User: How does this starting nanobody sit on its target, a toxin subunit of a Bacteroidota toxin-antitoxin system?

Target: MNKQTIISSIKAEKPYLEKHFGVKEIALFGSYSRDEQTENSDIDIFVSINKPSYRLLMGLYAYLEKKLNAKIDILRKGPHISERFLKQIHKDLIYV

Starting nanobody: EVQLVESGGGLVQPGGSLTLSCAASGSISSIIFSAWYRQAPGKKRELVAGIVKDGDIIYMDSVKGRFTISRDNAKNSVYLQMNSLRAEDTAVYYCAALAYDALPFSFIRLYWGQGTLVTVSS

This is the structural model for those sequences.
Amino acid sequence: MNKQTIISSIKAEKPYLEKHFGVKEIALFGSYSRDEQTENSDIDIFVSINKPSYRLLMGLYAYLEKKLNAKIDILRKGPHISERFLKQIHKDLIYV
Amino acid sequence: EVQLVESGGGLVQPGGSLTLSCAASGSISSIIFSAWYRQAPGKKRELVAGIVKDGDIIYMDSVKGRFTISRDNAKNSVYLQMNSLRAEDTAVYYCAALAYDALPFSFIRLYWGQGTLVTVSS
């Protein structure tokens, strides 16, 4: 599975993600966004969510792991996200 | 780095009891949701019980009244008391935690333990 396949899959699911999980923004980052993934790499996904709850976050993990057929790592944008961390991953972010 | 370590699994007869423990190590700033999941051979992992930060508790229907989840915040530990065990409760039990990272508290991550086997047989 490569960057373009992941982006296409998420783009196809975006209306569902917005409606059922409150996703506002979703981006790919990490090794898959850089085309540096190995067979053991997790898919790193950055999200912002309007009204986060444990139910939405657990559901989102289950939904995306099923749709992407892969282990994922979801980082949620929050009020305390550091500007330093954002700058570190900024060039990797591919918003869908 | 956060690690979840399960213990307390084993072999037990139908109608017996077990207590599972899950200890968190490493730097956890705030736990949003703690849960036990289980996976029987050939089946998908399913939620058994969960406890939310504010105290709300969730059980799957088939374990309600038999299993009790609890949390000891001082020990960073979550427990699952399993009573009236049945053969269908046989599975690997996994501890899960949805939590903010240790500083900065900007990212929510889902952590899993390695699993502890529970076998219920005559």

Model: It has no reliable predicted placement. All structures and outcomes here are computed rather than measured, so real binding may differ. Substitutions are always in the binder, and numbering runs sequentially along each chain, not by an antibody scheme.

User: What do S106Y and R109K do together?

Model: Without a settled pose, neither old CDR3 residue has assignable contacts. The pair is predicted to bind better and becomes the running best. Binder Y106 rests against target L75, H80 and I81, while binder K109 forms salt bridges with target D42 and D73. Both aromatic packing and charge pairing could help, but their shares cannot be separated.

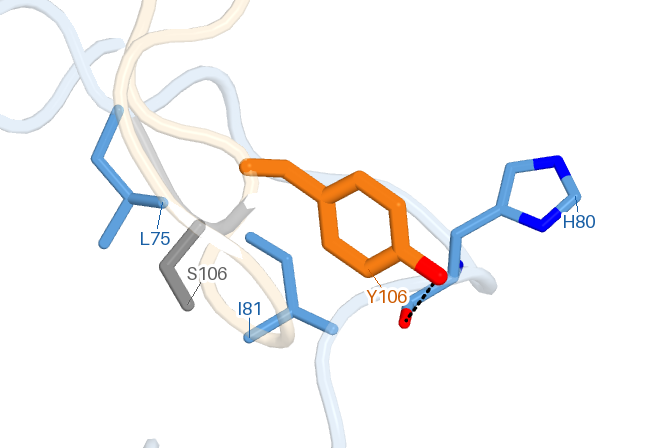
S106Y is shown with the old binder laid onto the new pose, the old side chain gray, the new one orange, and target L75, H80 and I81 blue. Each close-up shows one of several predicted models, with close polar atoms joined by dashes; the description keeps to bonds found in a majority of the models.

User: What about F33I?

Model: In CDR1, F33 lies against the target's helical Y54 and M58. With isoleucine, the design is predicted to bind far better, so the substitution is kept. I33 retains both partners. Among other shifts, binder L47 moves from target R55 to M58, binder Y100 gains a hydrogen bond to target Y54, and binder K109 reaches target Y61. A smaller hydrophobic side chain may let the helix settle more snugly.

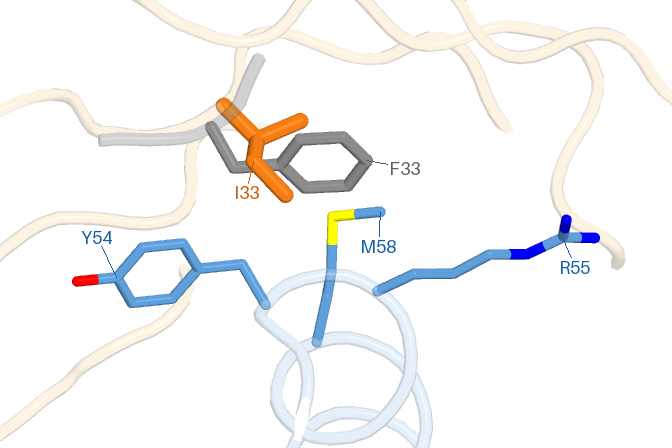
F33I is shown with target Y54, R55 and M58.

User: And V52T?

Model: V52, in CDR2, has no consistent target contact in the running best. The variant is predicted to bind far worse and is dropped. T52 finds no partner either, and binder L47 loses target M58. The contacts do not readily explain so large an effect.

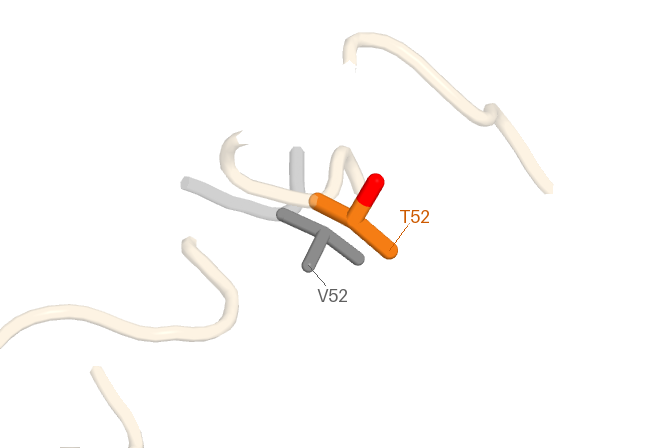
V52T is shown, with no target residue near enough to draw.

User: How do D101S and F107L fare together?

Model: In CDR3, D101 sits near the like-charged target D73, and F107 nestles against target F29, D73, L75 and F85. Predicted binding is far worse, so neither is kept. Serine removes the close like charges, but L107 loses target F29 and F85, and binder Y100 loses its hydrogen bond. Lost aromatic packing may outweigh any electrostatic relief, though this trial isolates neither substitution.

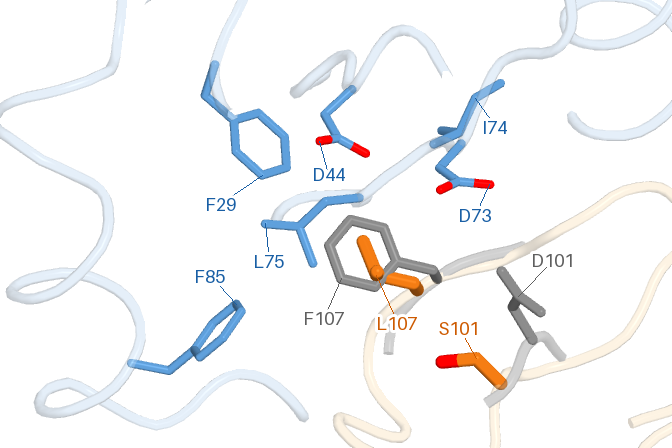
D101S and F107L are shown with target residues including F29, D73, L75 and F85.

User: What happens with L98Y?

Model: L98, in CDR3, touches target Y54 and M58. The tyrosine version is predicted to bind far worse, and leucine stays. No dependable pose emerges, perhaps because the larger, polar-tipped ring fits poorly against the helix.

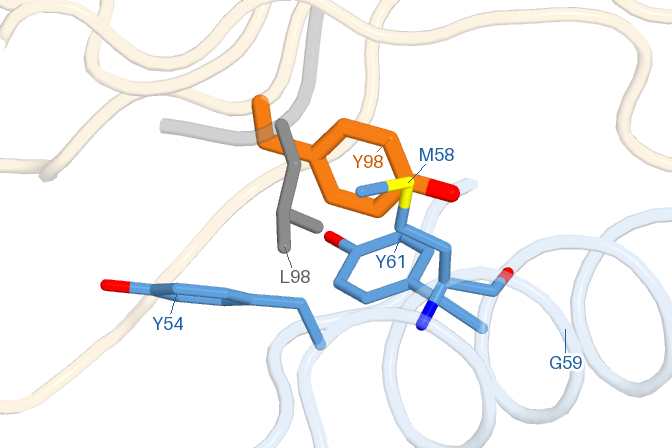
L98Y is shown with target Y54, M58, G59 and Y61.

User: And I108L?

Model: I108, in CDR3, shares a backbone-to-backbone hydrogen bond with I74 on a target strand. This design is predicted to bind far worse and is set aside. Its placement becomes uncertain. Isoleucine branches close to the backbone and favors extended conformations, which may support that pairing better than leucine does.

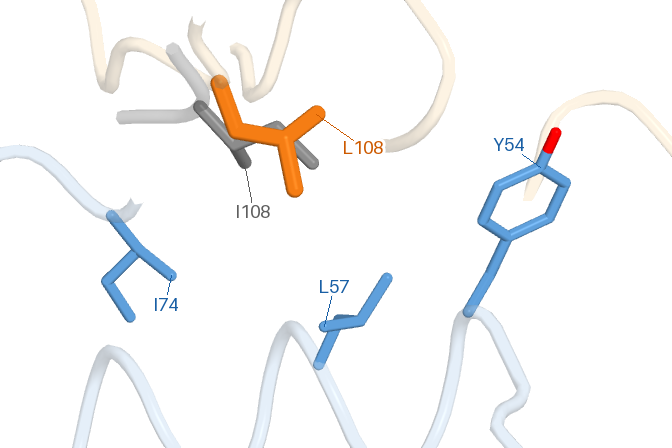
I108L is shown with target Y54, L57 and I74.

User: What does I57L do?

Model: Binder I57, in CDR2, makes no lasting contact with the target. The variant is predicted to bind better, so I57L joins F33I, S106Y and R109K in the running best. The leucine has no regular partner either, but binder I108 now touches target Y54. The benefit is presumably indirect, and its cause is unclear.

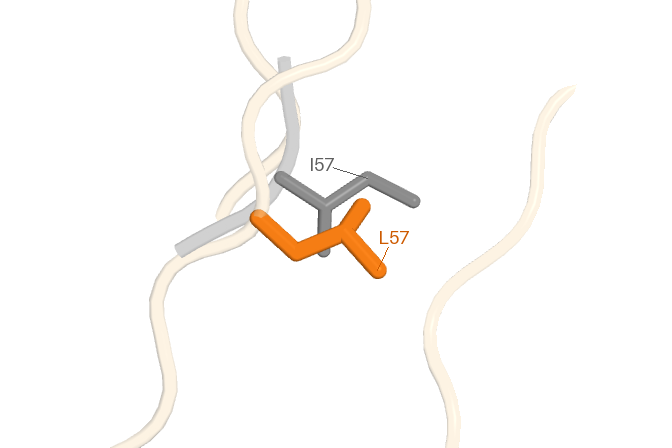
I57L is shown, with no target residue within drawing range.

User: What about L98Y with F107L?

Model: Binder L98 meets target Y54 and M58, while binder F107 meets target F29, D73, L75 and F85. Together the substitutions give far worse predicted binding, and both are discarded. The binder has no clear position. L98Y alone did the same earlier, so the part F107L plays cannot be read here.

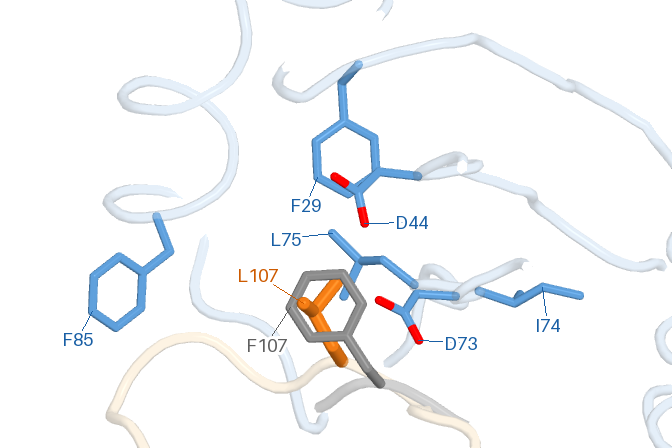
F107L is shown with target residues including F29, D73, L75 and F85.

User: How does Y106G fare?

Model: Binder Y106 now lies against target L75, H80, I81 and F85, and hydrogen bonds to target S82, including its backbone. With glycine, the design is predicted to bind far worse, so tyrosine stays. G106 only grazes target I74, L75, R76 and H80. Removing the side chain probably costs both packing and polar anchoring, and may loosen the loop.

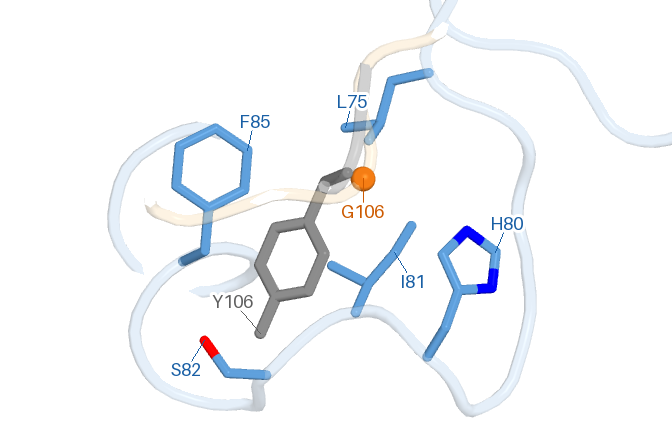
Y106G is shown with target L75, H80, I81, S82 and F85.

User: And V52T combined with L98Y?

Model: Binder V52 has no regular partner, and binder L98 contacts target Y54 and M58. The combination is predicted to bind far worse and is not carried forward. Y98 touches target M58 and Y61, while binder T52, K53 and D54 gather against target Y54. Binder Y100 loses target Y54, and binder A35 loses target M58. This suggests a shifted, poorer fit along the helix despite the new contacts.

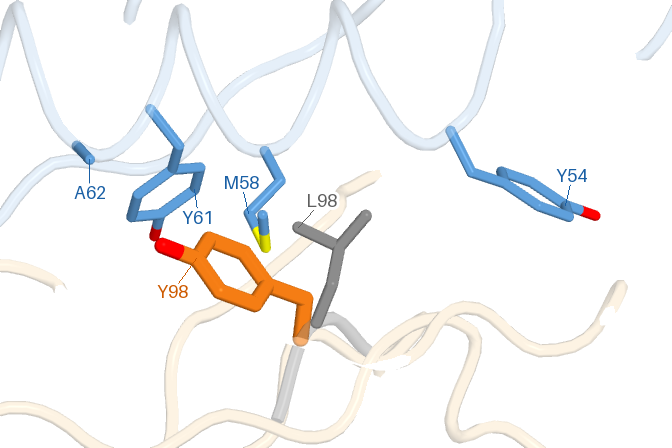
L98Y is shown with target Y54, M58, Y61 and A62.

User: What does V52T do alone, now that I57L is present?

Model: Binder V52 again starts without a consistent contact. Predicted binding is about the same, and the running best keeps valine. T52 gains no partner. The earlier penalty therefore seems to depend on the residue at binder position 57, though the contacts do not show why.

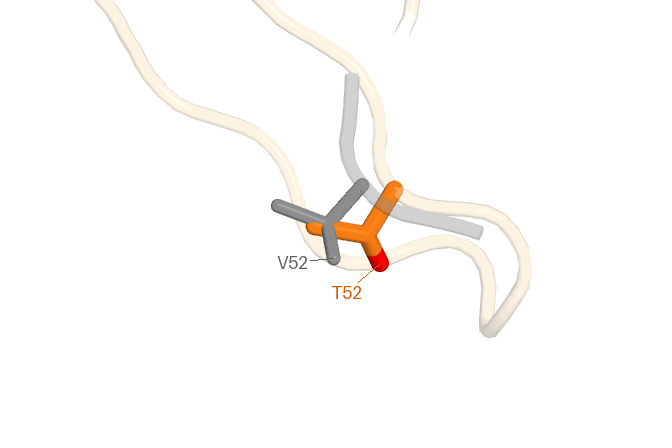
V52T is shown, with no target residue close enough to include.

User: And I108L on this background?

Model: Binder I108 now touches target Y54 besides pairing with the backbone of target I74. The leucine variant is predicted to bind worse and is dropped. L108 keeps both interactions and adds target L57, so lost contacts do not explain the result. A preference for isoleucine's shape in an extended backbone would fit both trials.

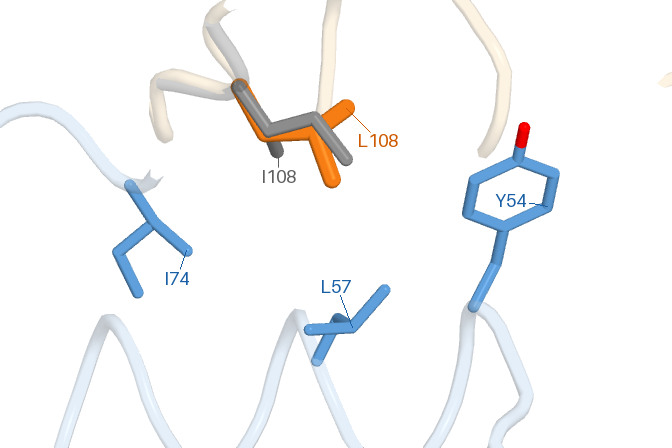
I108L is shown beside target Y54, L57 and I74.

User: What about F107L by itself?

Model: The ring of binder F107 sits among target F29, D73, L75 and F85. Replacing it gives a design predicted to bind far worse, so phenylalanine remains. The pose is no longer reliable, and this time F107L alone is responsible. Leucine is hydrophobic too, but probably lacks the reach and flat face to engage both target phenylalanines.

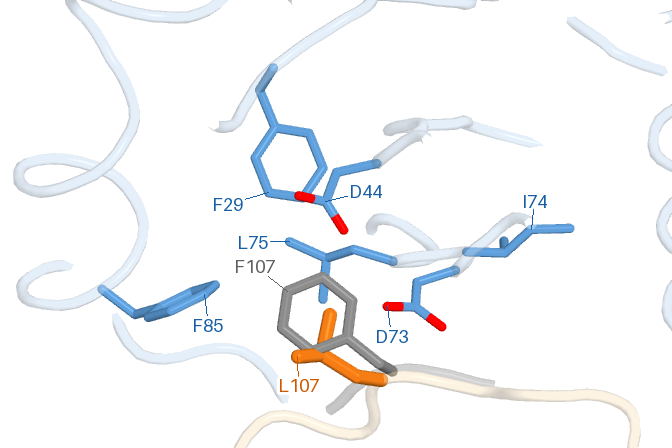
F107L is shown near target residues including F29, D73, L75 and F85.

User: What happens with L110P?

Model: L110, in CDR3, leans on the target's helical M58, Y61 and A62. Predicted binding is far worse with proline, which is not kept. No trustworthy placement remains. Proline shortens the side chain's reach and constrains the backbone, and either could upset the fit.

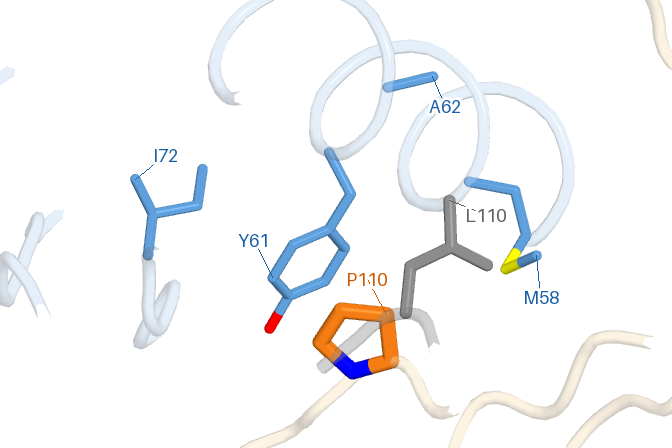
L110P is shown with target M58, Y61, A62 and I72.

User: How does L98Y fare alone on the current running best?

Model: Binder L98 still rests on target Y54 and M58. Once more the variant is predicted to bind far worse and is discarded. Its pose is unresolved. Every design with Y98 has fared much worse, consistent with a space that suits leucine but cannot take tyrosine without rearranging.

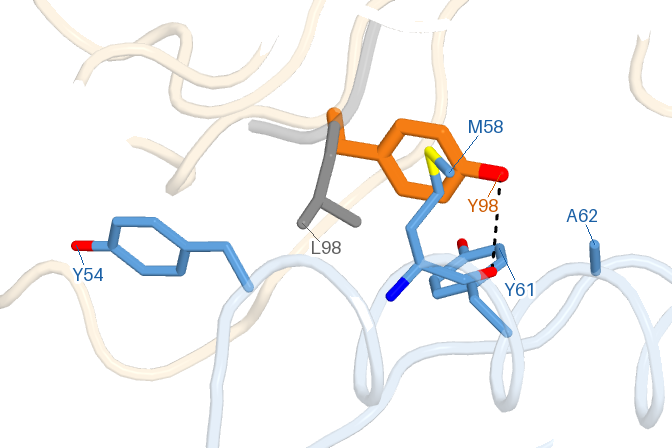
L98Y is shown beside target Y54, M58, Y61 and A62.

User: And L110A?

Model: Binder L110 spans target M58, Y61 and A62. The alanine design is predicted to bind far worse, so leucine stays. A110 reaches only target Y61, and binder L98 and Y100 lose interactions with target Y54. New contacts, including a salt bridge from binder R45 to target E65, apparently cannot make up for the lost packing.

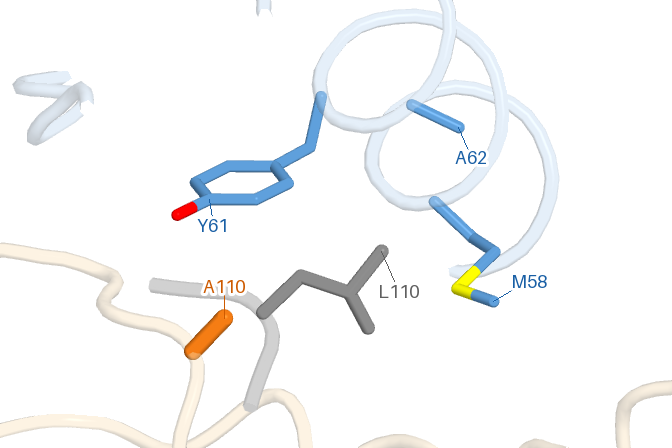
L110A is shown with target M58, Y61 and A62.

User: What does L110F do?

Model: It replaces the same leucine against target M58, Y61 and A62. The result is predicted to bind far worse, leaving the running best unchanged. The binder cannot be placed with confidence. The rigid ring may be too bulky, which alongside alanine and proline suggests that size and shape both matter here.

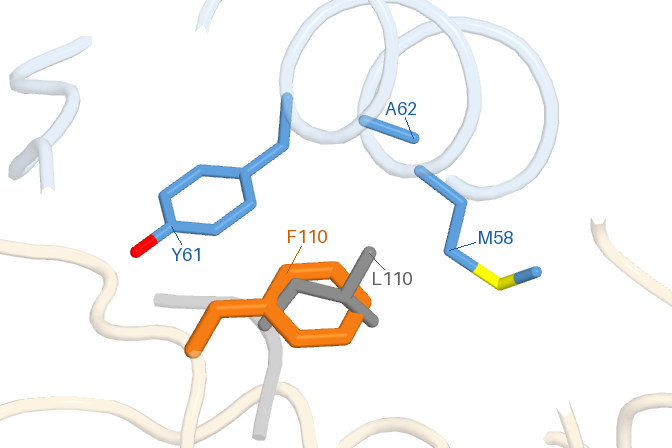
L110F is shown beside target M58, Y61 and A62.

User: Which design is best overall?

Model: The one carrying F33I, I57L, S106Y and R109K is predicted to bind far better than the start, with a confidently modelled interface.

Final nanobody: EVQLVESGGGLVQPGGSLTLSCAASGSISSIIISAWYRQAPGKKRELVAGIVKDGDLIYMDSVKGRFTISRDNAKNSVYLQMNSLRAEDTAVYYCAALAYDALPFYFIKLYWGQGTLVTVSS

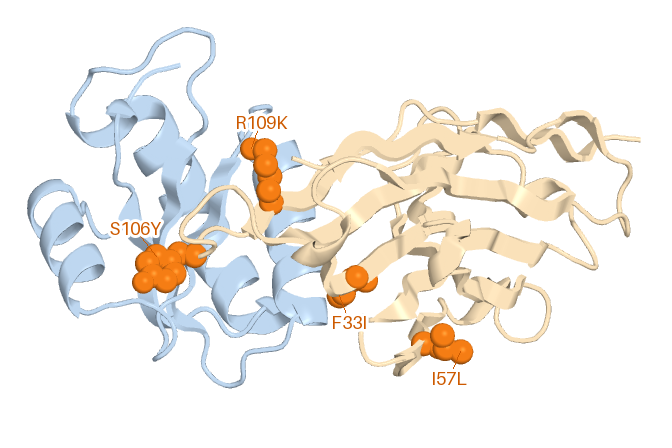
The whole final complex is shown with the target pale blue, the binder pale orange and the side chains that differ from the start as orange spheres.

User: What does this target want from a binder?

Model: The predictions favor medium-sized aliphatic side chains against the target helix bearing Y54, M58, Y61 and A62. Binder I33, L98 and L110 supply these, while binder Y100 hydrogen bonds to target Y54. Binder framework residues Y37 and L47 also cover target M58.

On the neighboring target patch around F29, L75, H80, I81 and F85, they favor the aromatic rings of binder Y106 and F107. Binder I108 pairs with the backbone of target I74, and the positive binder K109 meets target D42 and D73, although lysine's own benefit is never isolated. Leucine is preferred to isoleucine at binder position 57, apparently indirectly.

The predictions argue against the aromatic residues tried at binder positions 33, 98 and 110, against removing the rings at 106 or 107, and against leucine at 108 or alanine or proline at 110. Threonine at 52 is neutral at best. Overall, they favor a close fit on the helix and the aromatic patch over extra contacts elsewhere.